Researcher: The target is a DUF4145 domain-containing protein from Burkholderiaceae: MPEDVAKDYNEAREVSSVSARAACALLRVAVERLCGHLGAKGSDVNAQIGDLVKNGLPPLIQQALDSVRVVGNNAVHPGKMDPADVETVAESLFALVNLIVEDRITRPKMVAAVFAALPDRALQGIEKRDGPRGESA

The starting nanobody, numbered sequentially like the target, is: EVQLQASGGGLVQAGGSLRLSCAASRSLYEFTIMGWYRQAPGKQRELVASIGSSGRIKYPDSVKGRFAISRDNAENTVYLQMNSLKPEDTAVYYCNTKDLSGRDFWGQGTQVTVSS

Backbone model:
């Protein structure tokens, strides 16, 4: 998890026992930062998600990002949710952020590290078969 | 379909320790809340420990300071470390997860028996 995203995420975790609503707001900010780390362009999270989709973002991850965006916005509106429902919603937003980071950052980094550690002869053979793939997304 | 496999139960003397394991068939990243419940004969099922996707942990007073819940996302496993066990801790222990849609999934349970 990128350092600035982790800072917002950890702040959300610390405040969640006192204010689930504040935690939801912080998680929405964390998602906006996360979109930037994924290369998104746009003036707001909605535009950033749209840019990522245009560039091939998987539908599952788009749905997770949009769920955090929409649900996080609704959680801060007065009278929209019971306090217990807001707490459950906050845990769902944490779960969605965890899923996005695992799929788009952690898992790709792990696979890339294993692949880069392959013997040069094996890497050359793969390149001969397929051509260079690391330069195209 | 989520499958939960609980293990680690058994017979132990009072004051002893046990560690329960709950292996999930899906990534723990798919769940919002994971936890352990127990049910003694003739009693209602009660929460023993829960851990949220945030890392927030809850314990009832009856086990606070003696039990510790943890998770290993790489192994898709939730653990319950039970220390300073008492005869009143004797029960069937069930692991439980809740997914993003609010559906609960339950393991088959593992028996914990604490002898005096």
């Amino acid at each position: 998890m990128p350092e600035d995203v982790a800072k917002d995420y950890n702040e959300a975790r610390e405040v969640s026992s006192v204010s689930a609503r504040a935690a939801c707001a912080l998680l929405r900010v964390a998602v906006e930062r996360l979109c930037g780390h994924l290369g998104a362009k746009g003036s707001d999270v909605n535009a950033q998600i749209g840019d990522l989709v245009k560039n091939g973002l998987p539908p599952l991850i788009q749905q997770a990002l949009d769920s955090v965006r929409v649900v996080g916005n609704n959680a801060v509106h007065p009278g929209k949710m019971d306090p217990a429902d807001v707490e459950t919603v906050a845990e769902s937003l944490f779960a969605l952020v965890n899923l996005i980071v695992e799929d788009r950052i952690t898992r790709p980094k792990m696979v890339a590290a294993v692949f880069a550690a392959l013997p040069d002869r094996a890497l050359q053979g793969i390149e001969k078969r397929d051509g260079p793939r690391g330069e195209s997304a | 379909e989520v499958q939960l496999q609980a293990s680690g139960g058994g017979l132990v003397q009072a004051g002893g320790s046990l560690r329960l394991s709950c292996a999930a068939s899906r990534s723990l990243y798919e769940f919002t809340i994971m936890g352990w419940y127990r049910q003694a004969p003739g009693k209602q099922r009660e929460l023993v420990a829960s851990i949220g996707s945030s890392g927030r942990i809850k314990y009832p007073d009856s086990v606070k300071g003696r039990f510790a819940i943890s998770r290993d996302n790489a192994e898709n496993t939730v653990y319950l470390q039970m220390n300073s066990l008492k005869p009143e801790d004797t029960a069937v222990y069930y692991c439980n997860t809740k997914d993003l849609s609010g559906r609960d999934f339950w393991g088959q349970g593992t028996q914990v028996t604490v002898s005096s």

Modeller: All structures and effects here are computed predictions, and none has been tested experimentally.

Researcher: What consequence does T32I/R56S have for binding?

Modeller: Predicted binding becomes much weaker. In the starting design, our first template, binder Thr32 in CDR1 rests against target Glu91 and Ser92. Binder Arg56 in CDR2 forms salt bridges with target Glu87 and Glu91 and hydrogen bonds with Ser16. The variant has no reliable pose. Losing a positive charge beside the glutamates may hurt, but either replacement could be responsible.

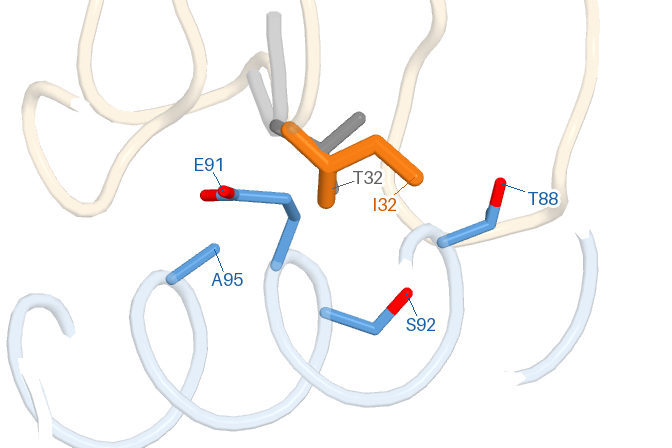
T32I near target Glu91 and Ser92, with the old side chain gray, the new one orange and target residues blue. Only one of the repeated predictions is pictured each time, with dashes for its possible hydrogen bonds; the discussion ignores those that don't recur across predictions.

Researcher: Will the target be bound less tightly after S54L/R56N?

Modeller: Yes, far less tightly, by prediction. Binder Ser54 in CDR2 hydrogen-bonds to target Glu91 through both backbone and hydroxyl, and touches Phe94. Leucine lacks that hydroxyl, and asparagine lacks the charge of binder Arg56. Both losses could matter, though the variant's placement is too uncertain to tell.

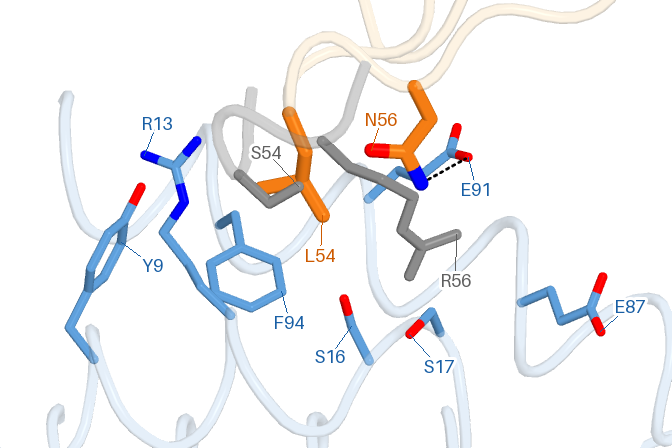
S54L/R56N with target Ser16, Glu87, Glu91 and Phe94.

Researcher: Does T32R/L100I make this a better binder?

Modeller: No, it is predicted to be a worse one. Binder Leu100 in CDR3 lies against target Ser92 and Leu96. Isoleucine branches closer to the backbone, while arginine needs much more room than binder Thr32. Either might disturb the fit, but the new contacts are unresolved.

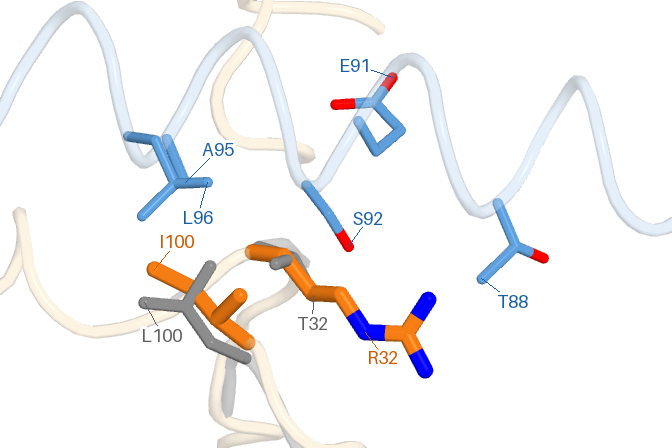
T32R/L100I with target Glu91, Ser92 and Leu96.

Researcher: Is Y29W tolerated without loss of affinity?

Modeller: No, much of the predicted affinity is lost. Binder Tyr29 in CDR1 sits against target Asn98 and Glu102. With tryptophan, no convincing complex emerges. Being aromatic is apparently not enough, and tyrosine's shape or hydroxyl may suit this polar patch.

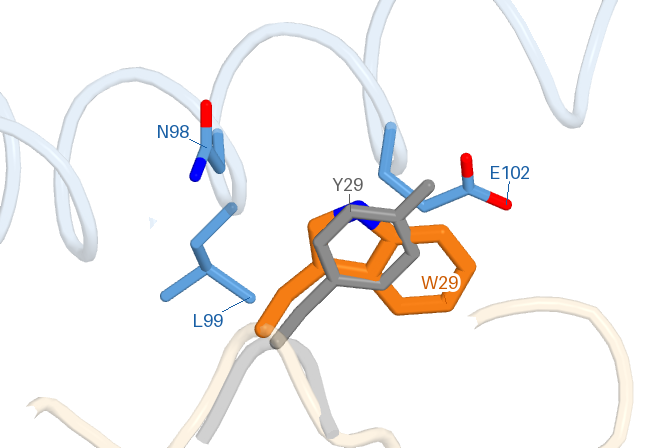
Y29W beside target Asn98, Leu99 and Glu102.

Researcher: What does G52W/S53G do to binding?

Modeller: Modelled binding weakens greatly. In CDR2, binder Gly52 only grazes target Glu91, while binder Ser53 hydrogen-bonds to target Glu91, Ala95 and Asn98 and lies against Phe94. The variant cannot be placed reliably. Tryptophan may crowd the loop, and the new glycine may loosen it.

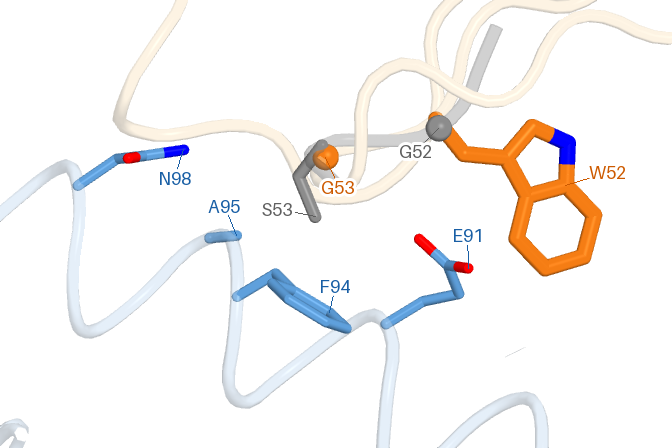
G52W/S53G with target Glu91, Phe94, Ala95 and Asn98.

Researcher: Will the target be held less tightly after S54P?

Modeller: Yes, a much looser hold is expected, with no dependable pose. Proline removes both the hydroxyl and the backbone NH of binder Ser54 and constrains the loop, which probably disrupts hydrogen bonding to target Glu91.

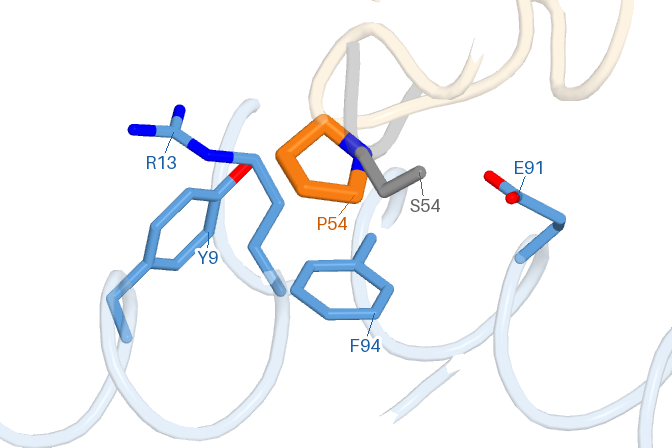
S54P laid onto the template's pose, near target Arg13, Glu91 and Phe94.

Researcher: Does S53A make the nanobody a better binder?

Modeller: Yes, it is predicted to, and this variant becomes the template. Binder Ala53 gives up serine's side-chain hydrogen bonds but keeps the backbone bonds to target Glu91 and Asn98, and still nestles against Phe94 and Ala95. A methyl group may suit those nonpolar neighbours better, since burying a hydroxyl can cost more than its hydrogen bonds repay.

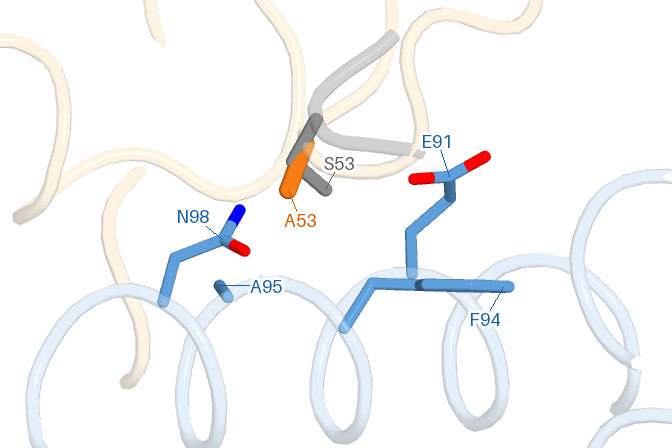
S53A beside target Glu91, Phe94, Ala95 and Asn98.

Researcher: Is L100F tolerated without losing affinity?

Modeller: Yes, and computed affinity even improves. In the template, binder Leu100 contacts only target Ser92. Phenylalanine instead reaches target Ala64, Ala95, Leu96 and Leu99, and covering this hydrophobic patch plausibly explains the gain. Elsewhere, binder Tyr29 picks up target Leu99, binder Thr32 meets target Ala95, and binder Arg56 gains a hydrogen bond to target Ser16. The template now carries S53A/L100F.

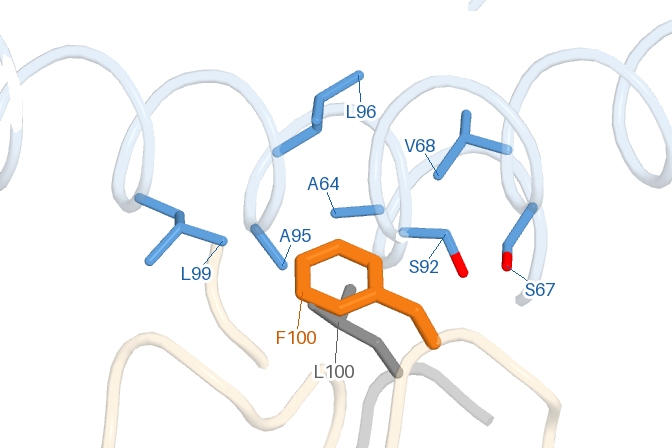
L100F among target Ala64, Ser92, Ala95, Leu96 and Leu99.

Researcher: What consequence does F100I have for binding?

Modeller: Binding is predicted to weaken. Binder Ile100 keeps target Ala95 and Leu96 and adds a backbone hydrogen bond to Ser92, but no longer reaches Ala64 or Leu99. Binder Thr32 shifts from target Ala95 to Glu91, binder Ser54 gains packing against target Arg13, and binder Arg56 loses its bond to the target Ser16 backbone. The new contacts seem not to make up for the ring.

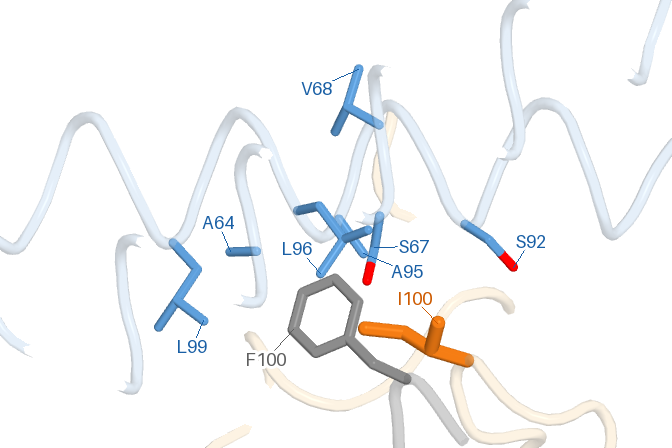
F100I among target Ala64, Ser92, Leu96 and Leu99.

Researcher: Will the target be bound less tightly after F100Y?

Modeller: Yes, far less tightly in the prediction. Binder Tyr100 still touches target Ala95 and Leu96 but loses Ala64 and Leu99. The only addition is a hydroxyl, which is probably hard to accommodate in this nonpolar patch and may displace the ring.

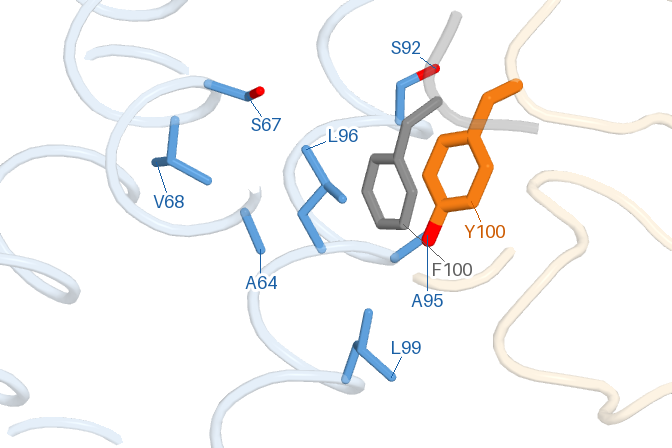
F100Y among target Ala64, Ala95, Leu96 and Leu99.

Researcher: Does E30L/S54G make this a better binder?

Modeller: No, a far worse one is predicted. In the template, binder Glu30 in CDR1 touches target Leu60, and binder Ser54 hydrogen-bonds to target Arg13 and Glu91. The variant has no trustworthy pose. Glycine's missing hydroxyl and extra flexibility could explain that, but its effect cannot be separated from leucine's.

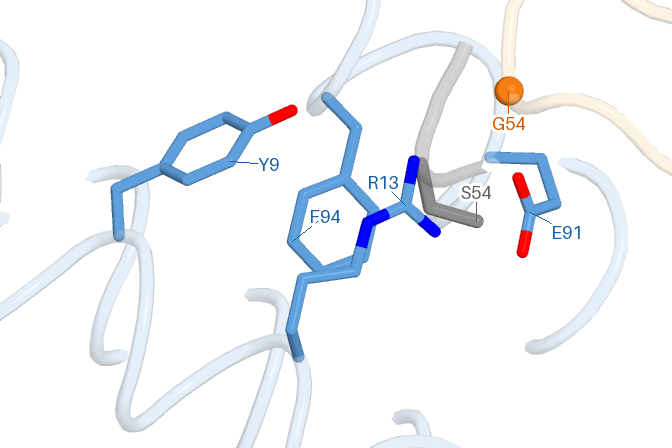
S54G near target Arg13, Glu91 and Phe94.

Researcher: Can the binder take Y29L/F100H without loss of affinity?

Modeller: No, modelled affinity falls sharply, and the binding arrangement becomes unclear. Binder position 29 loses the ring that lies along target Asn98, Leu99 and Glu102, while position 100 offers the hydrophobic patch a smaller, more polar ring. Both may contribute.

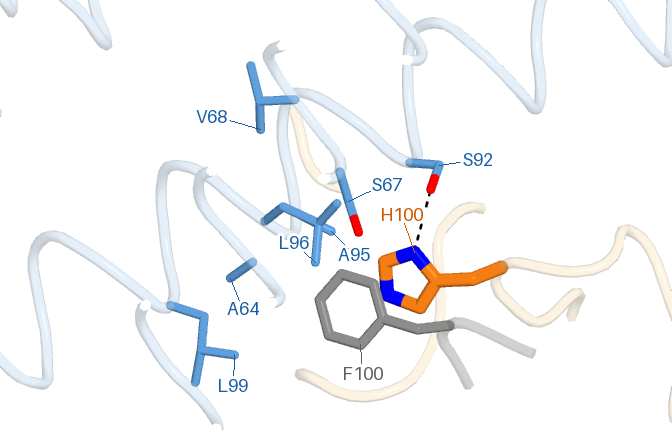
F100H among target Ala64, Ala95, Leu96 and Leu99.

Researcher: How does G52Y/R56Y affect binding?

Modeller: Binding is expected to be much weaker. Tyrosine cannot reproduce the salt bridge from binder Arg56 to target Glu87, and a ring replacing binder Gly52 may find no room near target Glu91. Without a credible pose, neither explanation can be singled out.

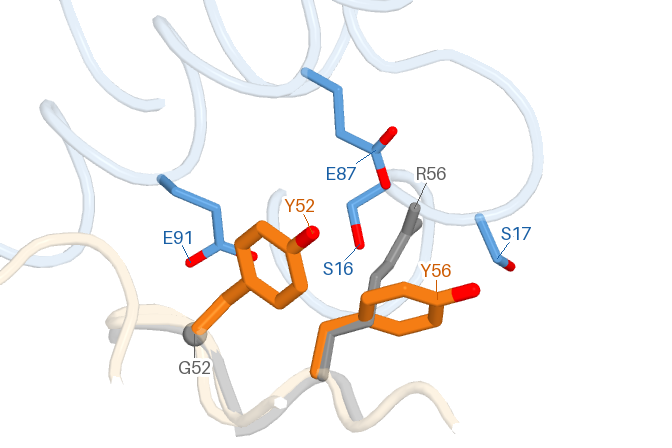
G52Y/R56Y laid onto the template's pose, near target Ser16, Glu87 and Glu91.

Researcher: Will A53V loosen the hold on the target?

Modeller: Yes, greatly, according to the prediction. Binder Ala53 sits against target Phe94 and Ala95, with its backbone bonded to Glu91 and Asn98. Valine yields no well-defined complex. Its branched side chain is probably too large, so size seems to matter here as well as hydrophobicity.

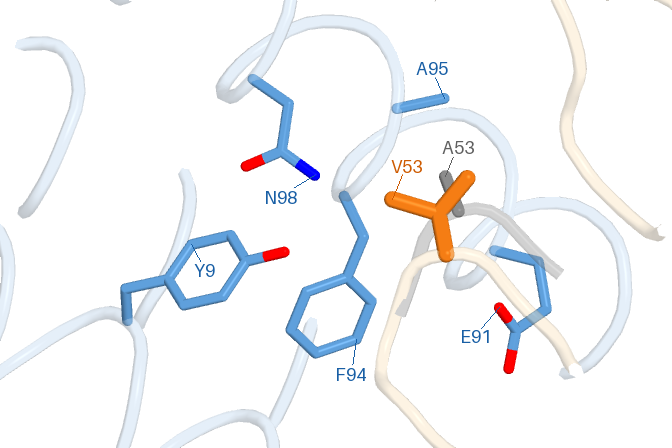
A53V beside target Glu91, Phe94, Ala95 and Asn98.

Researcher: Is the nanobody a better binder with Y29R?

Modeller: No, it is modelled as much worse. Whereas binder Tyr29 covers target Asn98, Leu99 and Glu102, arginine makes no lasting contact, despite the nearby negative charge. Binder Thr32 also loses target Ala95, and binder Arg56 loses its links to target Glu87 and the Ser16 backbone. The tyrosine may therefore help seat the whole nanobody.

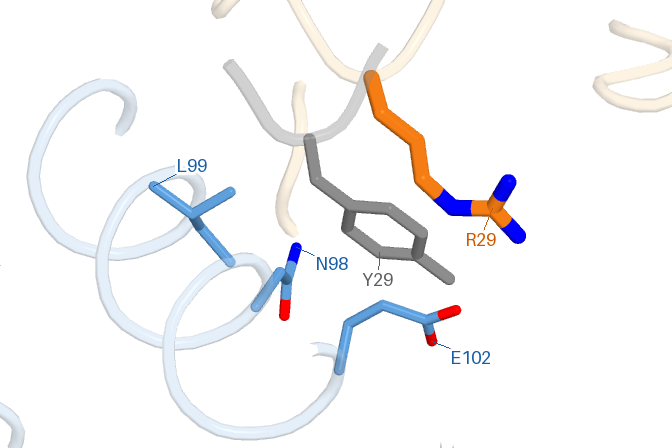
Y29R beside target Asn98, Leu99 and Glu102.

Researcher: Is R56Y/F100I tolerated with affinity intact?

Modeller: No, predicted affinity drops steeply, and no clear pose remains. The binder gives up both a charge facing target Glu87 and the ring reaching target Ala64 and Leu99. F100I alone does less harm, which suggests that R56Y adds to the damage.

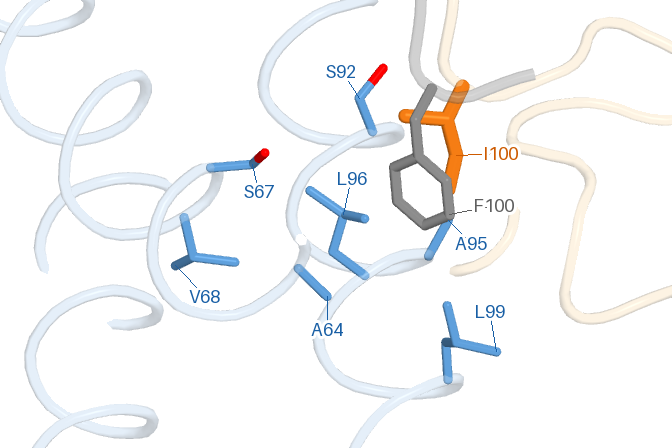
F100I with target Ala64, Ala95, Leu96 and Leu99.

Researcher: What consequence does T32L have for binding?

Modeller: Computed binding becomes far weaker. Binder Thr32 fits against target Ser92 and Ala95, small residues that allow a close approach to the helix. Leucine is longer and lacks a hydroxyl, so it may push the surfaces apart, though its contacts cannot be established.

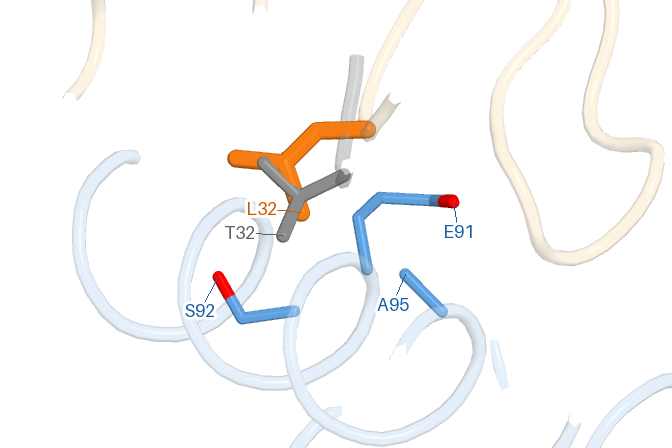
T32L near target Glu91, Ser92 and Ala95.

Researcher: Will the target be bound less tightly after R56K/G102L?

Modeller: No, more tightly, by prediction, and the variant becomes the template. Binder Lys56 keeps the salt bridge to target Glu87 but drops arginine's contacts with Ser16. In CDR3, binder Gly102 has no consistent partner, whereas Leu102 rests against target Val71 and Thr88. Added nonpolar contact with the charge preserved could explain the gain, but neither replacement is seen alone.

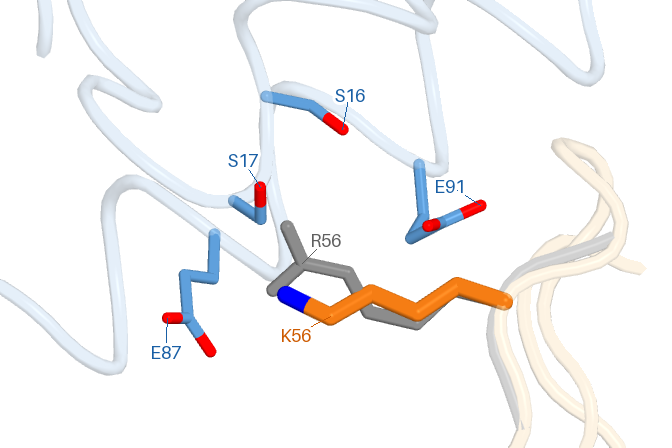
R56K near target Ser16, Glu87 and Glu91.

Researcher: Which design is best overall?

Modeller: The one carrying S53A/R56K/L100F/G102L is predicted to bind far better than the start, with moderate confidence in its interface. Its sequence is: EVQLQASGGGLVQAGGSLRLSCAASRSLYEFTIMGWYRQAPGKQRELVASIGASGKIKYPDSVKGRFAISRDNAENTVYLQMNSLKPEDTAVYYCNTKDFSLRDFWGQGTQVTVSS

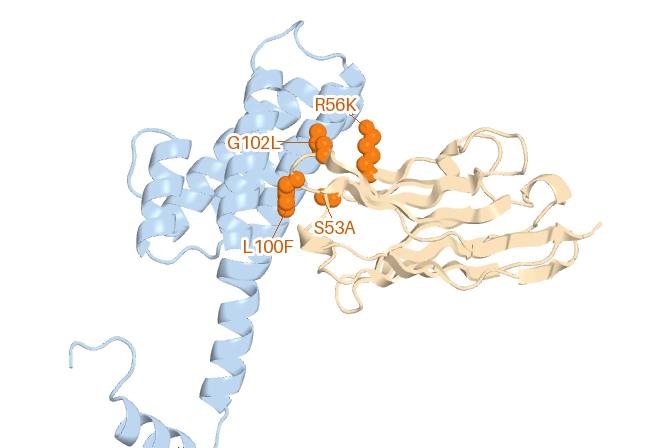
The whole final complex, with the target pale blue, the binder pale orange and side chains that differ from the start as orange spheres.

Researcher: What does this target want from a binder?

Modeller: The predictions favor a close fit along the target's helical surface from Glu87 to Glu102. For its acidic residues, they favor binder Ser54 hydrogen-bonding to target Glu91, and positive side chains at binder positions 56 and 58 pairing with target Glu87. For its nonpolar surfaces, they favor a small alanine at binder 53 against target Phe94 and Ala95, and phenylalanine at binder 100 across target Ala64, Val68, Ala95, Leu96 and Leu99. Leucine at binder 102 may extend that packing to target Val71 and Thr88. In CDR1, they favor keeping Tyr29 and Thr32.

They disfavor tryptophan or arginine at binder 29, leucine at 32, valine at 53, proline at 54, and isoleucine or especially tyrosine at 100. Bulky rings at 52 and uncharged residues at 56 also look unfavorable, though that evidence comes only from combined replacements.